Client: Which surface of the target does this binder cover?

Consultant: A mostly helical patch, mixing charged and hydrophobic side chains, on a mechanosensitive ion channel from Pikeienuella piscinae. The sequence may represent just one domain of the channel. The structures and binding effects we discuss are all computed, not measured.

Client: The target sequence is: MPFSSMGTVQNHSRDWVKIKFTFHVPVETDVEKVRKLVKRVGVELLEDPELEGKFIEPMKSQGAVAIKGQSFEIGVKYMCKPGQQFTIRRKAYAALQQAFRNNGIELHRPSITLDSGDPLGVAPG

The starting binder, a 124-residue nanobody, is: QVQLVESGGGLVQAGGSLRLSCAASRRTSSISAMAWFRQAPGKEREFVAKINWVIDRTTYGDSVKGRFTISRDKGKNTVYLQMDSLKPEDTAVYYCAARTIYSEYYGLEGFDYWGQGTQVTVSS

The predicted pose of the binder on its target:
């Protein structure tokens, strides 16, 4: 999948779950265009009847969160009611893939790193 | 830049049907939603129907539910409004509207591009 989970933050004593995920684009990509596209898709997803009432904060881009080789790593986040994050993820991935295809945004394939066991600092303890 | 051209308006008897078309002049797939609004003389502009191109969802104003159907031809960047069981109260200028992924209005109700309108008149 071109999208990678960056981490999940949950507060089990509260009624929310924050989800973050990433994808990669070539370094020559117009990152502001990507940010606007992700935000627009996030707003349009609010009309999906299967997602009604599930978002606490709509999906939006965090912008480039890292440069990895010859790509920008783009962060995306949303906040939802507990248990709803997987339905939202499925719909968001499908909508983003189609939107990127339709607007000429190329997704970089993930690089396979042969260095095993060096995590990128995902998920704070 | 998007230019919208409506067609299909005219005079029809109550109970009859009309089909409105709205063609967008740009061939890009940047459109994220298209909608129809209407305005009768002396009244505020009223939402009629919308099609969300990102999720393929249609939405209708209460006064037209069950009588009007919005649809699109993605290959031609064209949206249609099929209006059945027309009533004299449907008499208005009908406007096509659109927003793109670049629209500065970020809500679900805002549209940046508007056509010049087409008259629909329903006689009793």
């Amino acid at each position: 999948m071109p999208f990678s989970s960056m981490g999940t933050v949950q507060n089990h004593s509260r009624d929310w779950v924050k989800i973050k995920f990433t994808f990669h684009v070539p370094v020559e990509t117009d990152v502001e265009k990507v940010r606007k596209l992700v935000k627009r898709v996030g707003v349009e997803l609010l009309e999906d009847p299967e997602l009604e009432g599930k978002f606490i904060e709509p999906m939006k881009s965090q912008g480039a969160v890292a440069i990895k080789g010859q790509s920008f790593e783009i962060g995306v986040k949303y906040m939802c009611k507990p248990g709803q994050q997987f339905t939202i993820r499925r719909k968001a991935y499908a909508a983003l893939q189609q939107a990127f295809r339709n607007n000429g945004i190329e997704l970089h394939r993930p690089s396979i790193t042969l260095d095993s066991g060096d995590p990128l600092g995902v998920a704070p303890g | 830049q998007v230019q919208l051209v409506e067609s299909g308006g005219g005079l029809v008897q109550a109970g009859g049907s009309l089909r409105l078309s709205c063609a967008a002049s740009r061939r890009t797939s940047s459109i994220s939603a298209m909608a129809w609004f209407r305005q009768a003389p002396g009244k505020e502009r009223e939402f009629v129907a919308k099609i969300n191109w990102v999720i393929d969802r249609t939405t209708y104003g209460d006064s037209v539910k069950g009588r009007f159907t919005i649809s699109r031809d993605k290959g031609k960047n064209t949206v249609y409004l099929q209006m059945d069981s027309l009533k004299p109260e449907d008499t208005a200028v009908y406007y096509c509207a659109a927003r793109t992924i670049y629209s500065e209005y970020y809500g679900l109700e805002g549209f940046d591009y508007w056509g010049q309108g087409t008259q629909v008149t329903v006689s009793s």

Consultant: We number sequentially along each chain, without an antibody numbering scheme. Every mutation is in the binder, and each step is compared with the parent sequence, meaning the best design so far.

Client: Take Trp53→Tyr in CDR2 with Tyr106→Ser in CDR3. Trp53 has no steady contact, while Tyr106 rests against target Lys39. Is the pair beneficial, detrimental or neutral?

Consultant: Beneficial, by prediction, so both mutations enter the parent sequence. Tyr53 grazes target Gln98, Ser106 grazes target Val43, and binder Arg99 now lies against target Arg40. Shedding bulk may let the loops settle better, but neither mutation can be credited alone.

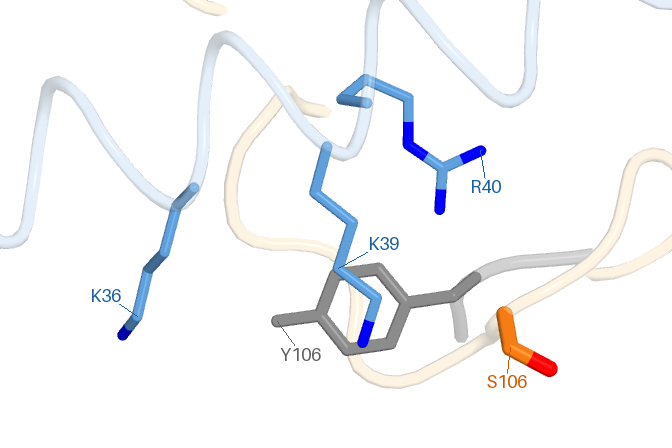
Tyr106→Ser near target Lys36, Lys39 and Arg40, with the old side chain gray, the new one orange and target residues blue. Here and below, any dashes link polar atoms that lie close in one sampled model; the text counts only contacts that most of the models share.

Client: In CDR3, Ile101 sits against target Leu37 and Arg40, and Ser106 only brushes target Val43. How is binding affected by Ile101→Leu with Ser106→Phe?

Consultant: Very negatively, in the prediction. Leu101 keeps the same partners, Phe106 hardly reaches target Arg40, and binder Leu108 loses contact with target Glu44. Altered branching at 101 or the ring at 106 could be unsettling the loop.

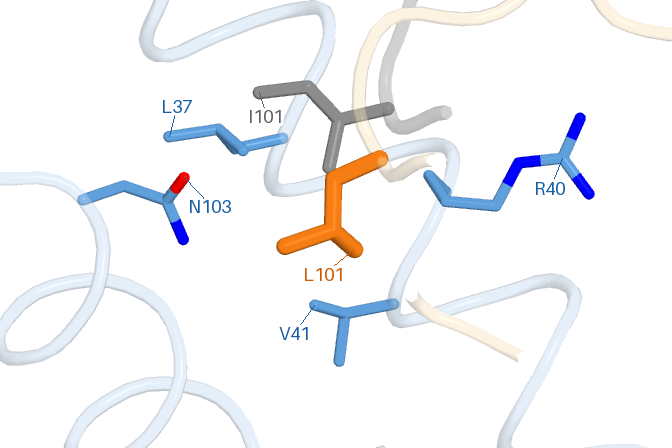
Ile101→Leu beside target Leu37, Arg40, Val41 and Asn103.

Client: Tyr105 in CDR3 hydrogen-bonds to target Arg40 through its own backbone. Is the Tyr105→Gly variant predicted to bind more strongly?

Consultant: No, it appears comparable, and the parent sequence stays. Gly105 keeps that bond, which needs no side chain. Elsewhere, binder Arg99 gains a salt bridge to target Glu47, and the backbone of binder Ser103 bonds to target Arg40 in place of Gly107's. Binder Leu108 loses touch with target Val43 and Glu44. These changes may roughly cancel.

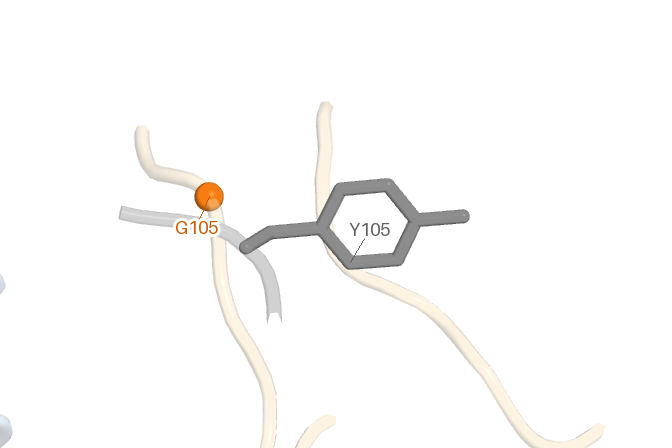
Tyr105→Gly, with no target residue close enough to be drawn.

Client: The backbone of CDR3's Gly107 bonds to target Arg40, and Leu108 lies across target Val43, Glu44 and Glu47. Would Gly107→Leu with Leu108→Ser hurt the binder's grip?

Consultant: Yes, it is expected to weaken binding. Leu107 makes no lasting contact and Ser108 just skims target Glu47. Binder Arg99 and Ile101 stop resting on target Arg40, though Ile101 finds target Lys33 and Asn103. The loop probably misses glycine's backbone freedom, leucine's hydrophobic cover, or both.

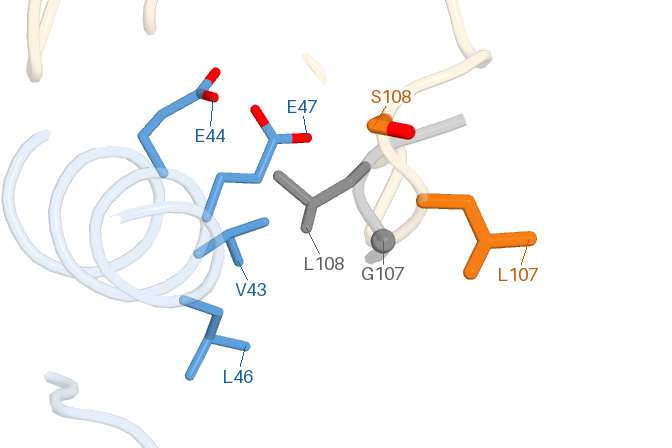
Leu108→Ser and Gly107→Leu near target Val43, Glu44, Leu46 and Glu47.

Client: Val54 in CDR2 nestles against target Val41 and Glu44. Does Val54→Thr sacrifice binding strength?

Consultant: Yes, predicted strength falls. Thr54 keeps both contacts, hydrogen-bonds to target Glu44 and makes a backbone bond to target Gln98, which binder Asp56 now also engages. However, binder Ser32 no longer fits closely against target Glu44. A hydroxyl must shed water to enter an interface, and the new bonds may not repay that cost.

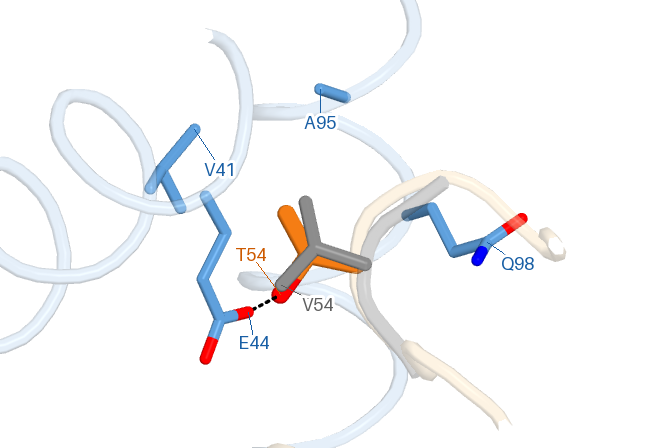
Val54→Thr among target Val41, Glu44, Ala95 and Gln98.

Client: Ser30 in CDR1 lightly touches target Asn103, and Ser103 in CDR3 lightly touches target Arg40. Which label fits Ser30→Thr with Ser103→Asp: beneficial, detrimental or neutral?

Consultant: Strongly detrimental, as modelled. Both contacts stay marginal, and Asp103 forms no salt bridge with target Arg40. The backbones of binder Tyr105 and Gly107 release that arginine while Thr100's takes it up, and binder Leu108 leaves target Val43. This suggests a rearranged CDR3, though the blame can't be assigned to one mutation.

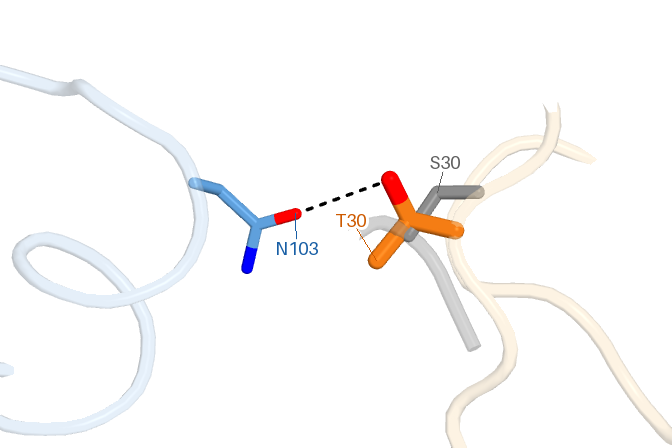
Ser30→Thr beside target Asn103.

Client: Ser32 in CDR1 fits against target Arg40 and Glu44, hydrogen-bonding to the latter. Ile101 covers target Leu37 and Arg40. What do Ser32→Phe and Ile101→Asp do to binding?

Consultant: The predicted effect is severely negative. The variant has no reliable docked position, so I can't describe new contacts. Plausibly the ring crowds a spot suited to serine, or the aspartate puts a charge against a hydrophobic leucine.

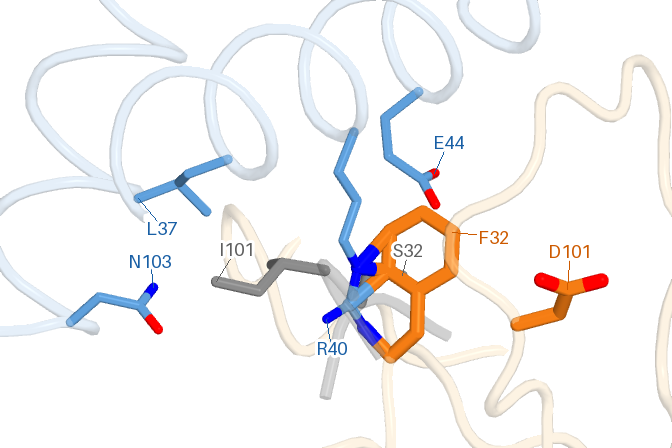
Ser32→Phe and Ile101→Asp with target Leu37, Arg40, Glu44 and Asn103.

Client: Glu104 in CDR3 has no consistent partner, and Ser106 skims target Val43. With Glu104→Gly and Ser106→Tyr, is binding predicted to be stronger?

Consultant: No, it appears weaker. Gly104 still has no partner. Tyr106 regains target Lys39, but binder Arg99 loses its close fit with target Arg40, as does binder Leu108 with target Glu44. That echoes the earlier phenylalanine variant and hints that a ring at 106 is unhelpful, although each comes with another mutation.

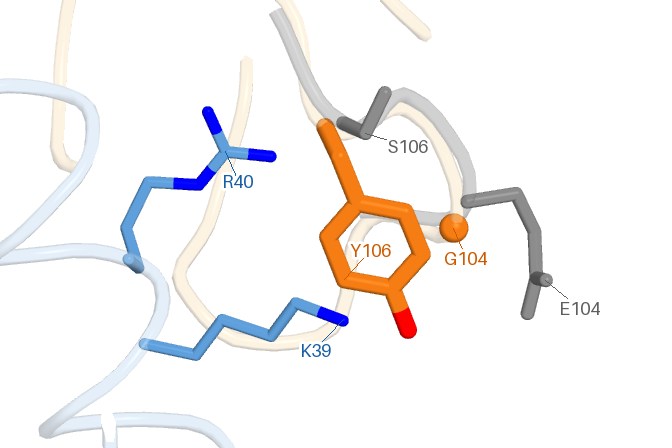
Ser106→Tyr and Glu104→Gly near target Lys39 and Arg40.

Client: Asn52 in CDR2 lies against target Glu44, hydrogen-bonding to its backbone and side chain and to target Glu47. Would Asn52→Arg hurt the grip?

Consultant: Yes, the predicted grip is far weaker, and no trustworthy bound arrangement emerges. Arginine complements glutamates in charge, but it is probably too long to reproduce the close bonding of asparagine's compact amide.

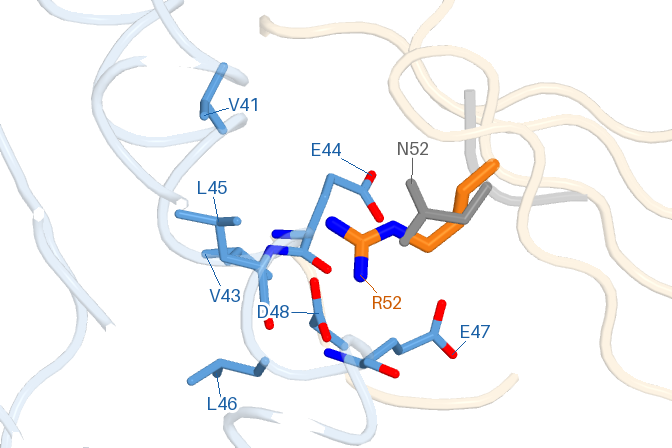
Asn52→Arg laid onto the parent sequence's pose, near target Glu44, Leu45, Glu47 and their neighbors.

Client: Ile55 in CDR2 contacts target Leu45, Glu47 and Asp48. Does Ile55→Leu cost any strength?

Consultant: Yes, a great deal, according to the prediction. Leu55 keeps those partners and adds target Glu44, but binder Asn52 loses its bond to that glutamate's backbone, and binder Ser32 loses its close fit there. Moving the branch point apparently disturbs the neighbors, even though size and hydrophobicity hardly change.

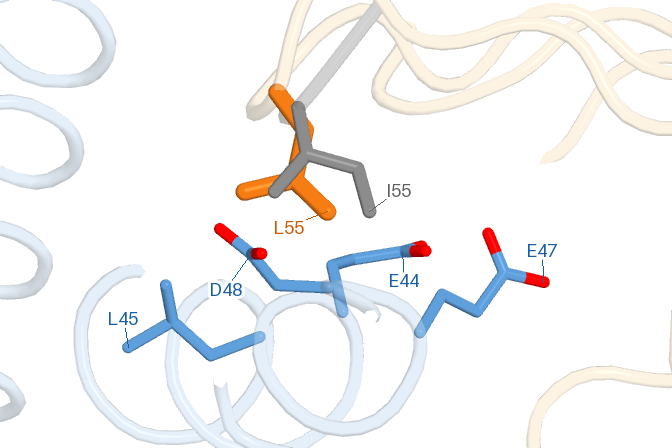
Ile55→Leu beside target Glu44, Leu45, Glu47 and Asp48.

Client: Arg57 in CDR2 leans on target Pro49. Would you call Arg57→Tyr beneficial, detrimental or neutral?

Consultant: It is predicted to be beneficial, and joins the parent sequence. Tyr57 keeps target Pro49 and also lies against target Glu47. Aromatic rings often stack well on proline, and the arginine has no salt bridge to give up, so a broad, flat side chain likely suits this spot better.

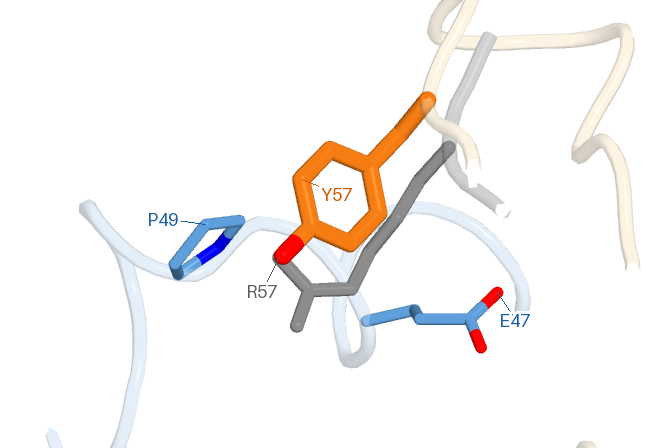
Arg57→Tyr beside target Glu47 and Pro49.

Client: Back at Tyr105, with its backbone bond to target Arg40, how does Tyr105→Ser affect binding?

Consultant: It doesn't, really, in the prediction, so the parent sequence keeps tyrosine. Ser105 retains the bond, and binder Tyr102 picks up target Lys33. Together with the glycine result, this suggests that the backbone does the work at 105.

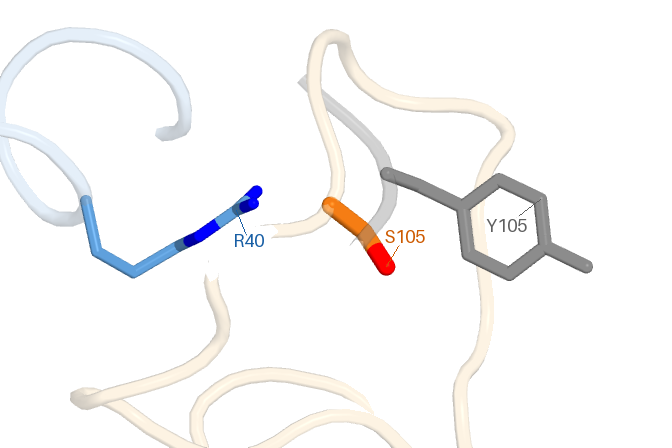
Tyr105→Ser beside target Arg40.

Client: Leu108 spans target Val43, Glu44 and Glu47. Is the Leu108→Asp variant predicted to bind more tightly?

Consultant: No, it appears to bind much more weakly. Asp108 gives up that packing and puts a negative charge near target Glu47. Binder Tyr57 loses that glutamate, and binder Gly107 loses its bond to target Arg40, although binder Ser103 gains one. Repulsion and lost hydrophobic contact are the likely causes, and the latter also fits the earlier serine variant.

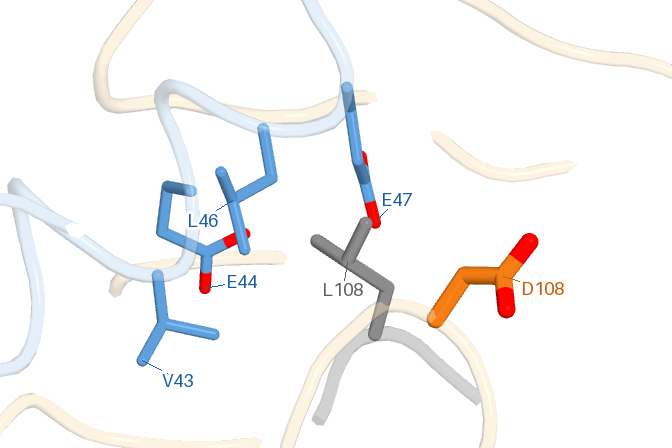
Leu108→Asp near target Val43, Glu44, Leu46 and Glu47.

Client: In CDR2, Lys50 forms a salt bridge with target Glu47, which Thr59 just brushes. Would Lys50→Arg with Thr59→Glu loosen the binder's hold?

Consultant: Yes, modelled binding weakens. Arg50 keeps the bridge, Glu59 remains a marginal contact, and binder Ile101 gains target Lys33, so the contacts don't explain the loss. An acid near target Glu47, or arginine's bulk, might be responsible.

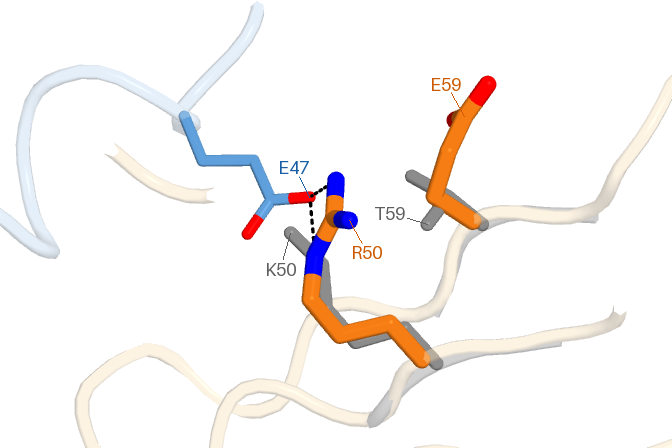
Lys50→Arg and Thr59→Glu around target Glu47.

Client: Ser32 fits against target Arg40 and bonds to target Glu44, while Ser106 now grazes target Arg40 and Val43. Do Ser32→Leu and Ser106→Gly sacrifice strength?

Consultant: Yes, computed strength drops. Leu32 touches the same residues but cannot make serine's hydrogen bond, and Gly106 has no stable contact. Binder Ser29 loses its bond to the backbone of target Asn102, and binder Ile101 leaves target Arg40, while binder Val54 gains target Ala95. Bulk at 32 may displace its neighbors, though the glycine could contribute.

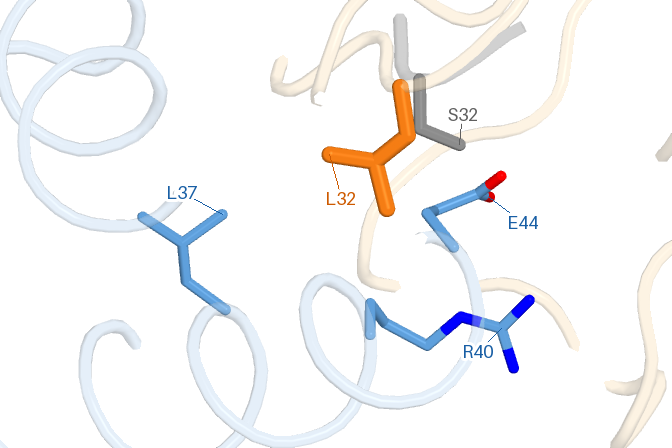
Ser32→Leu near target Leu37, Arg40 and Glu44.

Client: Which design comes out best overall?

Consultant: The one carrying Trp53→Tyr, Tyr106→Ser and Arg57→Tyr. It is predicted to bind far better than the start, with a confidently modelled interface.

Its sequence is: QVQLVESGGGLVQAGGSLRLSCAASRRTSSISAMAWFRQAPGKEREFVAKINYVIDYTTYGDSVKGRFTISRDKGKNTVYLQMDSLKPEDTAVYYCAARTIYSEYSGLEGFDYWGQGTQVTVSS

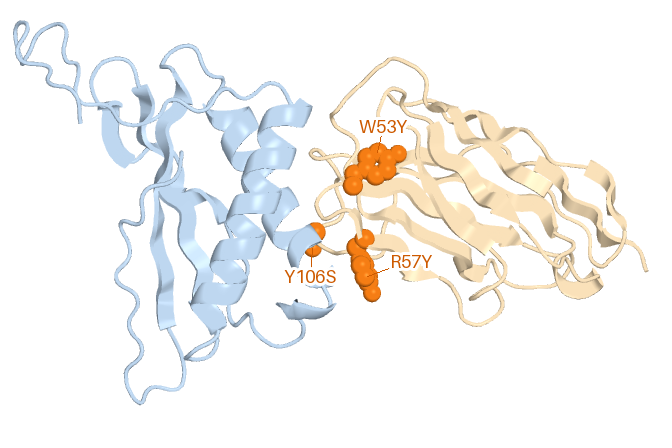
The whole final complex, with the target pale blue, the binder pale orange and the side chains that differ from the start as orange spheres.

Client: So what does this target want from a binder?

Consultant: The predictions favor precise polar contacts to target Glu44 and Glu47, from a small Ser32, a compact Asn52 and the positive Lys50 and Arg99. Around these they favor well-fitted hydrophobic side chains: Val54 at target Val41, Ile55 at target Leu45, Ile101 at target Leu37 and Leu108 at target Val43, with Tyr57 on target Pro49. Target Arg40 is held by the binder's backbone at 105 and Gly107, and the side chain at 105 seems free to shrink.

They argue against an acid at 108, arginine at 52, and even the conservative swaps to threonine at 54 and leucine at 55. Less certainly, because those mutations come paired, they disfavor bulk at 32, rings at 106 and acids at 59, 101 or 103. Extra contacts are not expected to help if they disturb the existing fit around target Arg40 and Glu44.